Q: This site sets an awkward chemical problem. Aromatic rings that invite greasy contact lie among lysines, an arginine, asparagines and a few acids, so a binder must cover the rings without stranding charges. What are the two molecules?

A: The target is a putative cold shock protein from Piroplasmida, possibly shown as just one domain. Cold shock proteins typically use exposed aromatics like these to hold single-stranded nucleic acid. The binder is an 85-residue helical miniprotein.

Target sequence: MTRLNGVCKWFNNKKGYGFITLENGEDVFVHQSEIYADGFRSLHENEKVELEVIMDNNRKKAIHVTGPNGTHVTGTNSHYGRNDNDKFNDGYNRY
Starting binder sequence: SDEDDDEEIEELLALIIEMIEAIKNKDKETFERTLREFARRVTGFSRDELVRRVREKAPRVPGVDPDQVEMILGTALDLIEEENQ

Predicted starting complex, target first:
């Protein structure tokens, strides 16, 4: 399993996709379904990520996208937290 | 004929290049708008035909990475197909 380092170029929350720039300068497509997030699956612009790249139907795409060392990504709602229950309330987006 | 199709392929290639620039400029609104225009213009081409024709012409465009063109073409076609489902 080959893990690559990348940086989120941009991500469209409404459409659920974006692009990650790999260390070699290539931009690779990412769909929200491949993002390892606590809550809403998104990426923040310039966020550092780890990923794998596969070829699917004539396109490269990112899979298994995580933060560094396999952590959850930060995403565009990093302040929202994880407060779907009342155990912690640190600015978490409950919607 | 092939020559009329060449003009359409060149116009499609210009849209692909515009999408590449939108990605580089972090301009997701322009990317989406250009993708919608691309979707309207690819009607009547098979995927395999488009890929072949773009592969032939992309190396002739100065300042453009043919591998990037091919990747964005594939991504655009996949996104269009997903929206039609």
């Amino acid at each position: 399993m080959t893990r690559l380092n990348g940086v989120c170029k941009w991500f469209n929350n409404k459409k659920g996709y974006g692009f990650i720039t790999l260390e070699n300068g290539e931009d690779v497509f990412v769909h929200q379904s491949e993002i390892y997030a606590d809550g809403f699956r998104s990426l923040h612009e310039n966020e550092k990520v780890e990923l794998e790249v596969i070829m699917d139907n004539n396109r490269k795409k990112a899979i298994h996208v995580t933060g560094p060392n396999g952590t959850h990504v930060t995403g565009t709602n990093s302040h929202y937290g994880r407060n779907d229950n009342d155990k912690f309330n640190d600015g978490y987006n409950r919607y | 004929s092939d020559e009329d199709d060449d003009e359409e392929i060149e116009e499609l290639l210009a849209l692909i290049i515009e999408m590449i620039e939108a990605i580089k400029n972090k301009d997701k609104e322009t990317f989406e708008r250009t993708l919608r225009e691309f979707a309207r213009r690819v009607t009547g081409f098979s995927r395999d035909e488009l890929v072949r024709r773009v592969r032939e012409k992309a190396p002739r465009v100065p300042g453009v990475d043919p591998d990037q063109v091919e990747m964005i073409l594939g991504t655009a076609l996949d996104l269009i197909e997903e929206e039609n489902q």

Q: How is each substitution judged?

A: By computation alone: the structures are models, and every change in binding is a model's estimate, not a laboratory measurement. Whether any of these designs really binds is unknown.

Q: Then begin with the loop after helix 1. Binder Lys26 rests against target Lys9, forms a salt bridge with Glu45 and hydrogen-bonds to Asn46. Evaluate Lys26 to Asn: better binder, worse binder, or equivalent?

A: Worse binder, by prediction, so the starting design remains the working design. Asn26 still touches Lys9, but the links to Glu45 and Asn46 are gone. Asparagine has no charge to offer Glu45, which probably accounts for the loss.

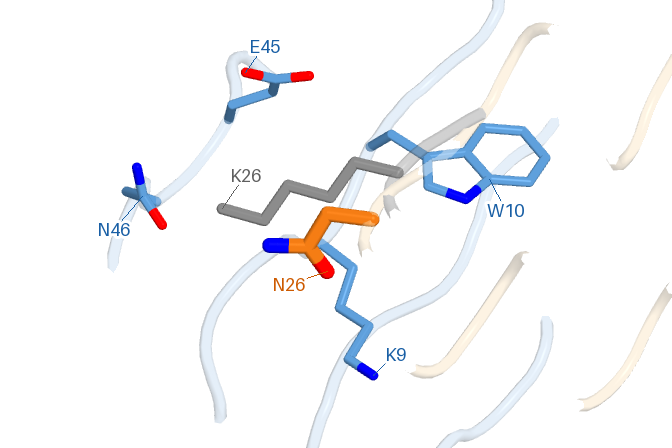
Close-up of Lys26 to Asn with target Lys9, Trp10, Glu45 and Asn46; the old side chain is gray, the new one orange and the target's residues blue. Here and below, any dashes link polar atoms that lie close in one sampled model; the description keeps to bonds found in a majority of the models.

Q: The next trial moves to helix 4, where binder Gly74 has only marginal contact with target Arg59. True or false: Gly74 to Tyr makes the binder a weaker binder of the target.

A: False, as predicted; its binding barely shifts, and the substitution is not carried forward. Tyr74 does reach the target, lying against Asn58 and Arg59 and hydrogen-bonding to Asn58. The added contacts seem to bring no net gain, perhaps because these polar residues are already well served by water.

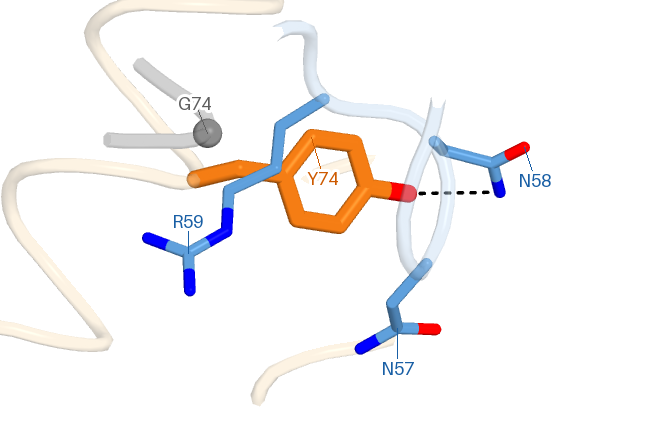
Close-up of Gly74 to Tyr with target Asn57, Asn58 and Arg59.

Q: Earlier in the same helix, binder Gln68 just grazes target Asp27. Could you give me your best estimate of whether Gln68 to Val strengthens, weakens or preserves binding to the target?

A: Weakens it, and by a large margin, by this computed estimate. The working design keeps Gln68. The model finds no dependable placement for the valine variant, so there are no new contacts to read. A greasy side chain is a poor partner for an acid, but so slight a contact doesn't explain so large a drop.

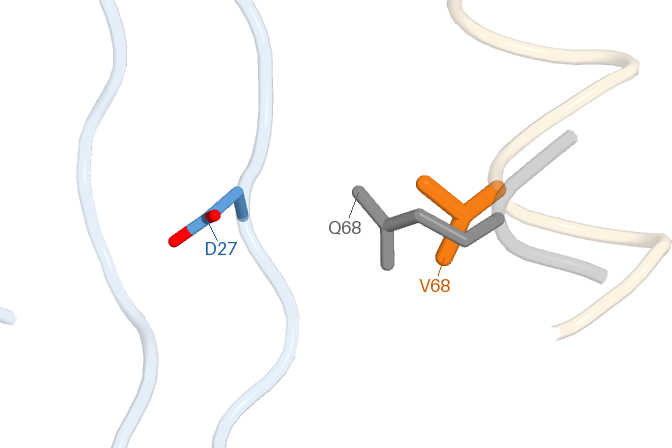
Close-up of Gln68 to Val with target Asp27.

Q: Binder Glu81, also in helix 4, has no lasting contact with the target. Is the design predicted to be a worse binder after Glu81 to Asp than the working design is?

A: No, it is predicted to bind about the same, and the working design stands. Asp81 makes no lasting contact either. The substitution keeps the negative charge and only shortens the side chain, so a small effect is what one would expect.

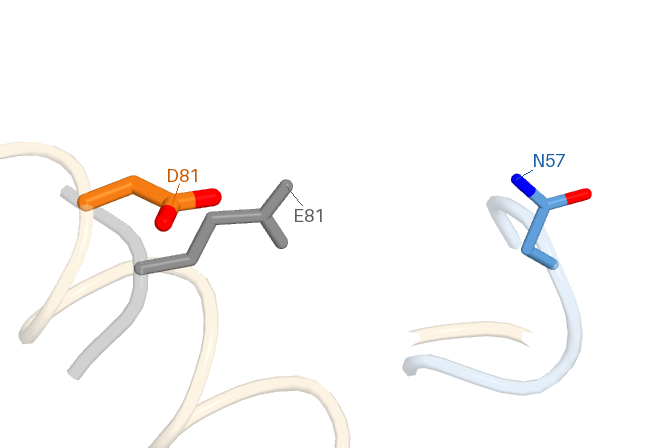
Close-up of Glu81 to Asp with target Asn57.

Q: Now helix 2. Binder Lys28 lies against target Trp10 and Asn12, and its side chain hydrogen-bonds to the backbone of Phe11. Is predicted binding better after Lys28 to Ser, or not?

A: Not better; it is essentially unchanged, and Lys28 stays in the working design. Ser28 keeps only the contact with Trp10. The modelled hydrogen bond and the touch on Asn12 therefore look dispensable, possibly because lysine gives up favorable contact with water to make them.

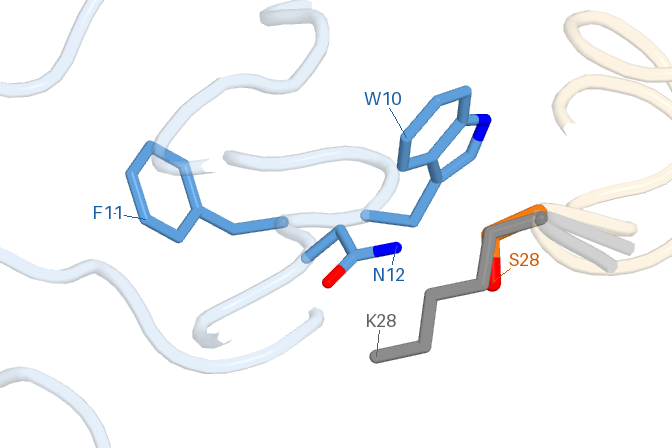
Close-up of Lys28 to Ser with target Trp10, Phe11 and Asn12.

Q: The next trial makes two substitutions at once. Binder Ile23, in helix 1, rests on target Phe19 and Asp27, while Glu82, in helix 4, has no stable contact. Evaluate Ile23 to Thr with Glu82 to Arg: better binder, worse binder, or equivalent?

A: Equivalent, by prediction, and neither substitution is kept. Thr23 still touches Phe19, and its backbone now hydrogen-bonds to Trp10. Arg82 reaches His31, touching it and hydrogen-bonding to it. Nearby, Lys26 gains contact with Trp10 but loses Asn46, and Glu32 gains a salt bridge with Lys15 but loses Asn12. Gains and losses may cancel, though the pair can't show what either substitution does alone.

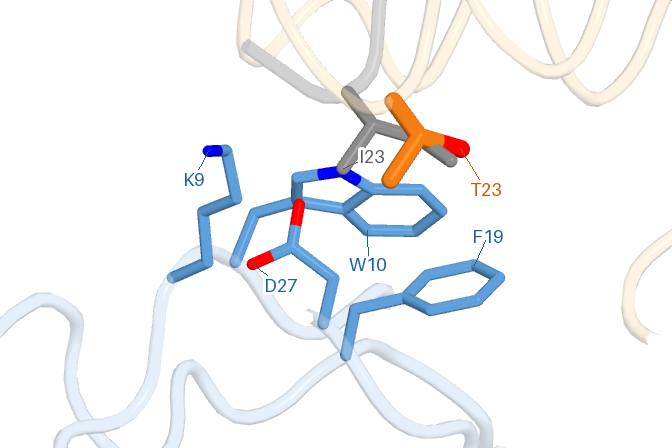
Close-up of Ile23 to Thr with target Lys9, Trp10, Phe19 and Asp27.

Q: Another pair follows. Binder Lys24, in helix 1, makes only glancing contact with target Lys9, and Gly74 does the same with Arg59. True or false: Lys24 to Trp with Gly74 to Thr makes the binder a weaker binder of the target.

A: True, as predicted; it becomes much weaker, and the working design keeps both original residues. Neither new side chain can be placed reliably, so the contacts give no explanation. Tryptophan is a very bulky replacement at the edge of the interface, but the blame can't be divided between the two.

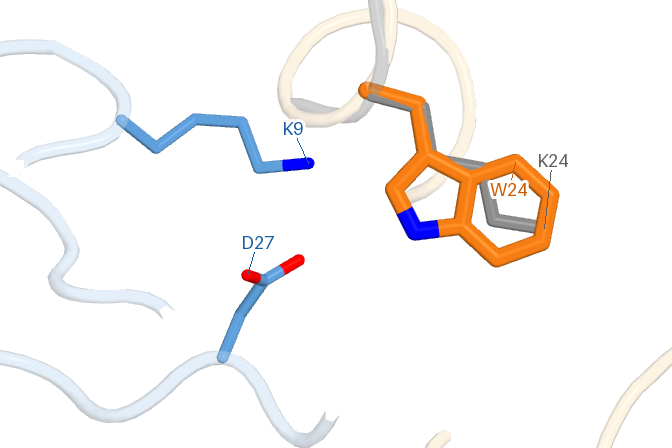
Close-up of Lys24 to Trp, the variant laid onto the earlier design's pose, with target Lys9 and Asp27.

Q: Return to helix 2, where binder Glu32 hydrogen-bonds to target Asn12 and Tyr17 and lies against Lys15. Could you give me your best estimate of whether Glu32 to Tyr strengthens, weakens or preserves binding to the target?

A: Weakens it, severely, by this computed estimate, so Glu32 stays. The model has no trustworthy position for Tyr32. One likely factor is charge: tyrosine is neutral, so it can't complement Lys15 as glutamate can.

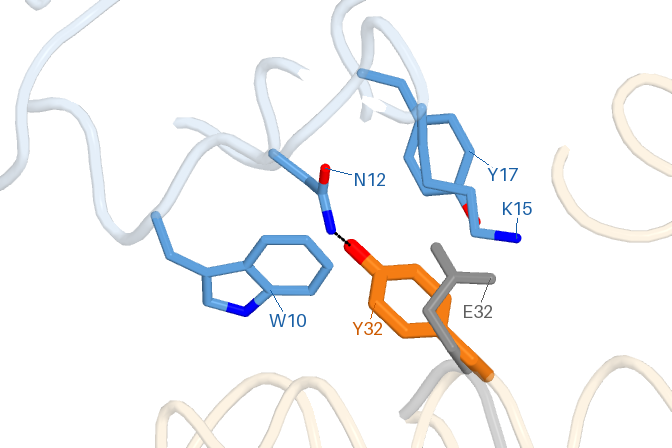
Close-up of Glu32 to Tyr with target Trp10, Asn12, Lys15 and Tyr17.

Q: Take the same residue, with the same contacts to Asn12, Lys15 and Tyr17, and trim it instead. Is the design predicted to be a worse binder after Glu32 to Ala than the working design is?

A: Yes, it is predicted to bind worse, though the drop is smaller than with tyrosine. The working design is unchanged. Ala32 makes only faint contact with Lys15 and Tyr17, and the hydrogen bonds are gone. Elsewhere, Ile23's backbone gains a hydrogen bond to Trp10 while Lys26 loses its bond to Asn46. Alanine has neither charge nor a polar group in its side chain, which probably explains the cost.

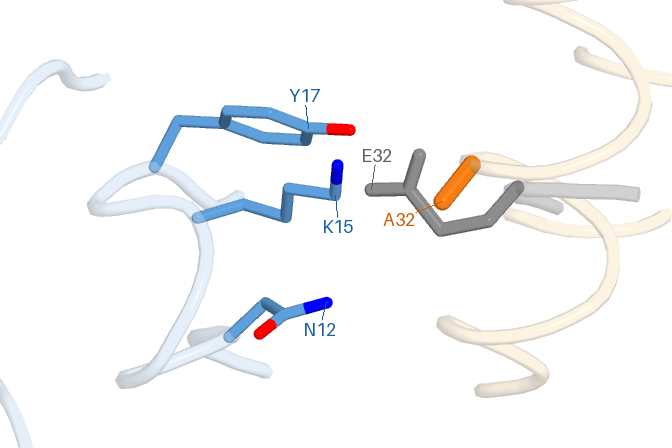
Close-up of Glu32 to Ala with target Asn12, Lys15 and Tyr17.

Q: Back in helix 4, binder Asp78 touches target Arg59 and forms a salt bridge with it. Is predicted binding better after Asp78 to Ser, or not?

A: Better, yes, according to the model, and the design with Ser78 becomes the working design. Ser78 still touches Arg59, without the salt bridge. Ile23's backbone now hydrogen-bonds to Trp10, Lys26 reaches Trp10 and Met71 reaches Met55, while Ile72 loses Phe19. Perhaps the salt bridge didn't repay the cost of stripping water from two charged groups.

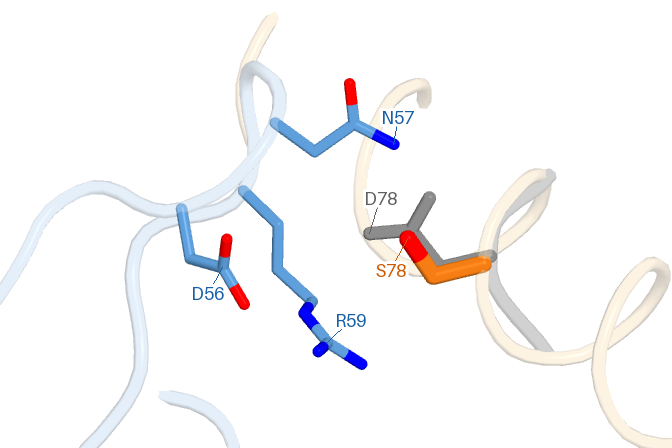
Close-up of Asp78 to Ser with target Asp56, Asn57 and Arg59.

Q: In this new working design, binder Glu32 rests against target Lys15 and hydrogen-bonds to Tyr17. Evaluate Glu32 to Arg: better binder, worse binder, or equivalent?

A: Worse binder, by prediction, and by a wide margin; the working design keeps Glu32. The arginine can't be positioned with any certainty. Reversing the charge sets positive against positive at Lys15, and that repulsion is the likeliest reason.

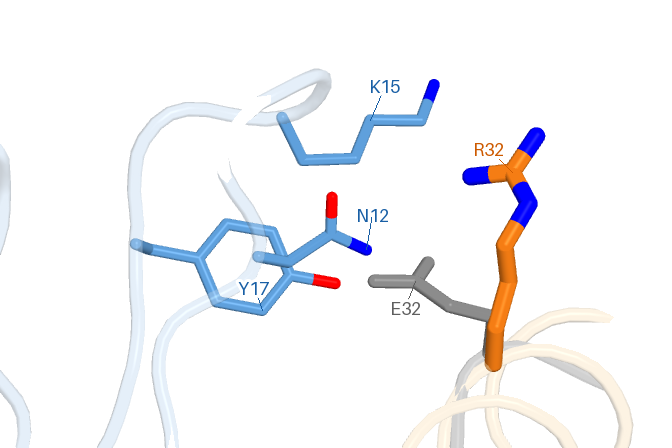
Close-up of Glu32 to Arg with target Asn12, Lys15 and Tyr17.

Q: The following trial pairs two helix 4 positions. Binder Gly74 lightly touches target Asn58 and Arg59, and Glu81 has no stable contact. True or false: Gly74 to Asp with Glu81 to Asp makes the binder a weaker binder of the target.

A: True, as predicted; it becomes far weaker, and neither substitution is retained. Asp74 has only slight contact with Asn57, Asn58 and Arg59, and Asp81 has none that lasts. Ile23 gains Trp10 but loses Asp27, and Glu32 gains contact with Tyr17. Arg47 loses its hydrogen bond to the backbone of Asn57, and Met71 loses Met55. Since Glu81 to Asp alone is predicted to be neutral in the starting design, suspicion falls on Asp74, but the contacts don't fully explain a drop this large.

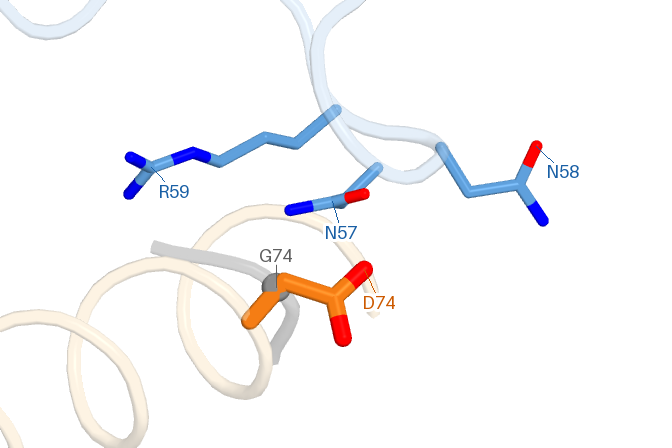
Close-up of Gly74 to Asp with target Asn57, Asn58 and Arg59.

Q: Here is another pair. Binder Ala22, in helix 1, only skims target Trp10, and Thr75, in helix 4, sits on Phe29 and Arg59. Could you give me your best estimate of whether Ala22 to Ser with Thr75 to Arg strengthens, weakens or preserves binding to the target?

A: Weakens it, drastically, by this computed estimate, so the working design keeps Ala22 and Thr75. The model settles on no credible position for either new residue. An arginine facing Arg59 would bring like charges together, a plausible cause, but the two substitutions aren't separated.

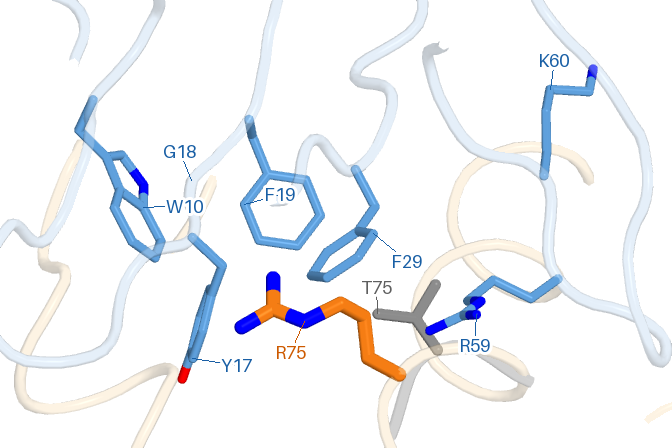
Close-up of Thr75 to Arg, the variant laid onto the earlier design's pose, with target Trp10, Phe19, Phe29, Arg59 and Lys60 among the residues drawn.

Q: Consider binder Gly74 once more, with its light contact to target Asn58 and Arg59. Is the design predicted to be a worse binder after Gly74 to Gln than the working design is?

A: Yes, it is predicted to bind worse, and Gly74 stays. Gln74 rests more fully on Asn58 and Arg59, and Ile72 regains Phe19. However, Ile23's backbone bond to Trp10, Lys26's contact with Trp10 and Arg47's bond to the backbone of Asn57 all disappear. The larger side chain may gain local contact at the expense of the rest of the interface.

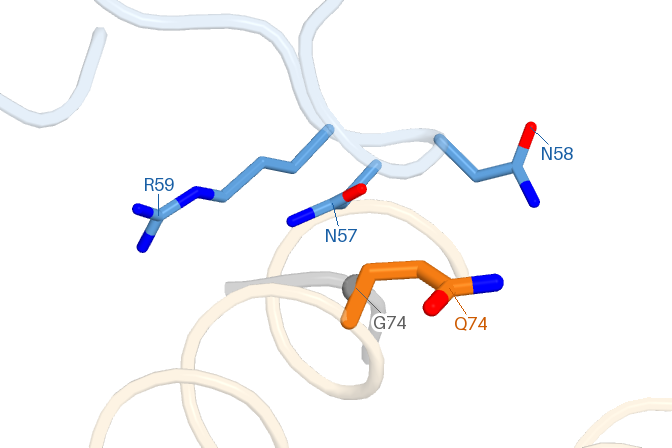
Close-up of Gly74 to Gln with target Asn57, Asn58 and Arg59.

Q: Next come two neighbors in helix 4. Binder Glu70 barely meets target Asn58, while Met71 rests on Met55 and Lys60. Is predicted binding better after Glu70 to Arg with Met71 to Asn, or not?

A: Better, yes, according to the model, and both substitutions join Ser78 in the working design. Arg70 still has only slight contact with Asn58. Asn71 touches Lys60, and its side chain hydrogen-bonds to the backbones of Asp27 and Lys60. Gln68 also bonds to the backbone of Asp27, and Ile72 and Thr75 both reach Phe19. Asparagine's polar side chain suits exposed backbone, which may help, but the pair doesn't isolate either contribution.

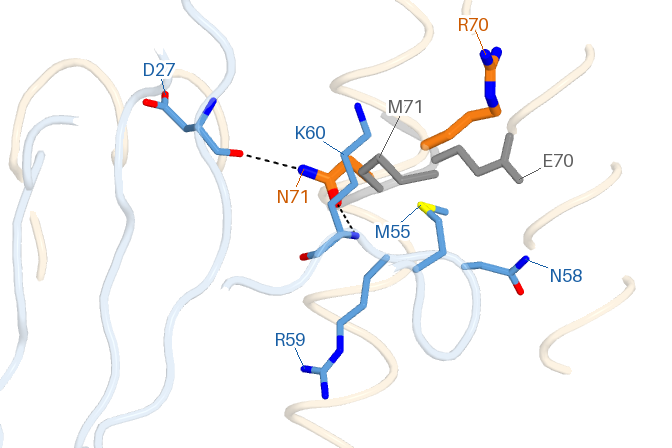
Close-up of Glu70 to Arg and Met71 to Asn with target Asp27, Met55, Asn58, Arg59 and Lys60.

Q: With those in place, binder Thr75 lies against target Phe19 and Phe29. Evaluate Thr75 to Val: better binder, worse binder, or equivalent?

A: Better binder, by prediction, and Val75 enters the working design. It touches Phe29 and Arg59, and Arg47 gains a hydrogen bond to Asn58. Lys26's bond to Asn46 and Gln68's to the backbone of Asp27 are lost. Valine is about threonine's size but nonpolar, so it probably suits the ring of Phe29 better.

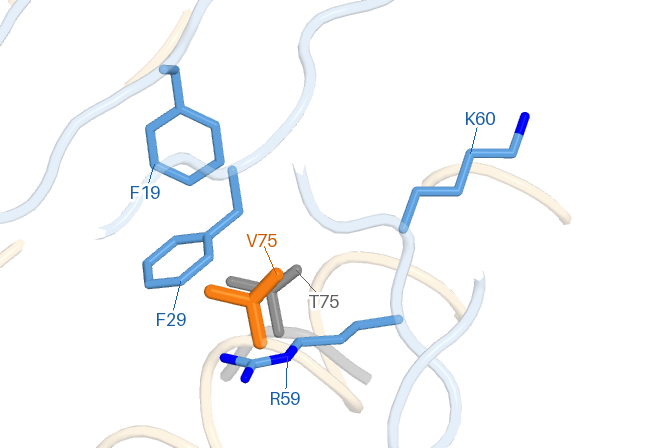
Close-up of Thr75 to Val with target Phe19, Phe29, Arg59 and Lys60.

Q: Finally, binder Ile23 rests on target Phe19 and Asp27, with a backbone hydrogen bond to Trp10, and Arg60, in helix 3, has no lasting contact. True or false: Ile23 to Val with Arg60 to Gln makes the binder a weaker binder of the target.

A: False, as predicted; its binding barely shifts, and the working design is left alone. Val23 keeps Phe19 and Asp27 but loses the backbone bond, Gln60 still touches nothing lasting, and Glu32 gains contact with Tyr17. Valine is a slightly smaller nonpolar residue, so a similar fit is unsurprising.

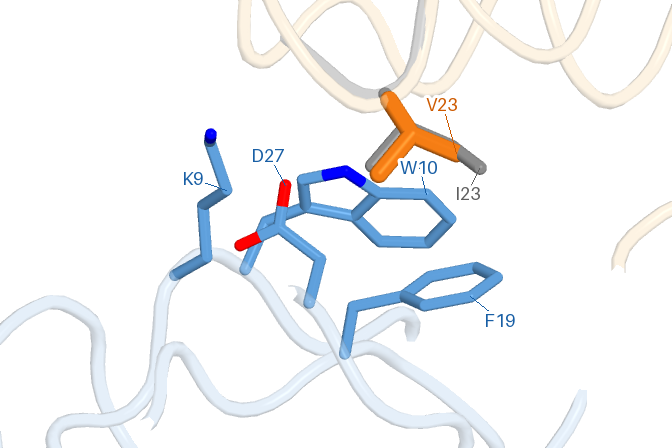
Close-up of Ile23 to Val with target Lys9, Trp10, Phe19 and Asp27.

Q: Which design is best overall, then?

A: The one carrying Glu70 to Arg, Met71 to Asn, Thr75 to Val and Asp78 to Ser. It is predicted to bind far better than the start.

Final binder sequence: SDEDDDEEIEELLALIIEMIEAIKNKDKETFERTLREFARRVTGFSRDELVRRVREKAPRVPGVDPDQVRNILGVALSLIEEENQ

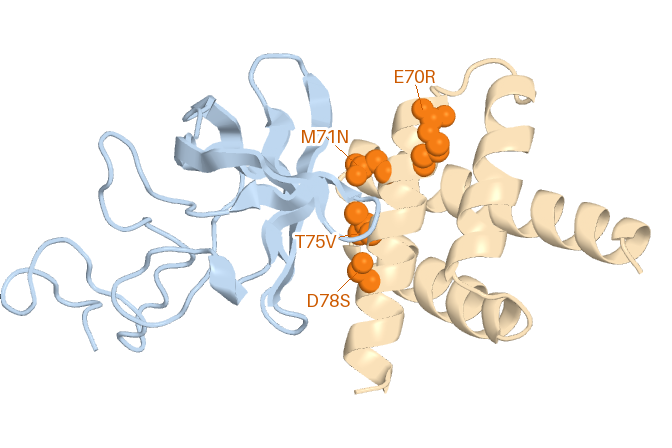
The whole final complex, with the target pale blue, the binder pale orange and the side chains that differ from the start shown as orange spheres.

Q: What does this target want from a binder?

A: The predictions favor nonpolar cover for the rings, with charge placed sparingly. In the final model, binder Phe31 meets Trp10, Tyr17 and Phe19, Leu79 meets Tyr17 and Phe29, and Ile72 meets Phe19; none of the three was varied. Position 75 favors valine over threonine, and arginine there appears only in a pair that does badly. Position 23 seems tolerant: threonine and valine both hold level, though each arrives with a second substitution.

Q: And the polar positions?

A: Position 32 most clearly wants glutamate near Lys15 and Tyr17: alanine is predicted to be worse, and tyrosine and arginine far worse. Position 26 favors lysine, facing Glu45, over asparagine. Position 28 accepts serine in place of lysine. Position 78 favors small, neutral serine over aspartate, so a salt bridge isn't automatically a gain. Position 68 should stay glutamine rather than valine, for reasons the contacts leave open. Arginine at 70 and asparagine at 71 are favored together, with their separate shares unknown.

Q: What should be avoided?

A: Positive charge at 32 above all, and probably at 75. Filling position 74 also looks unrewarding: tyrosine is neutral, glutamine is worse, and threonine and aspartate appear only in pairs that fall far behind. More contact there doesn't translate into stronger predicted binding.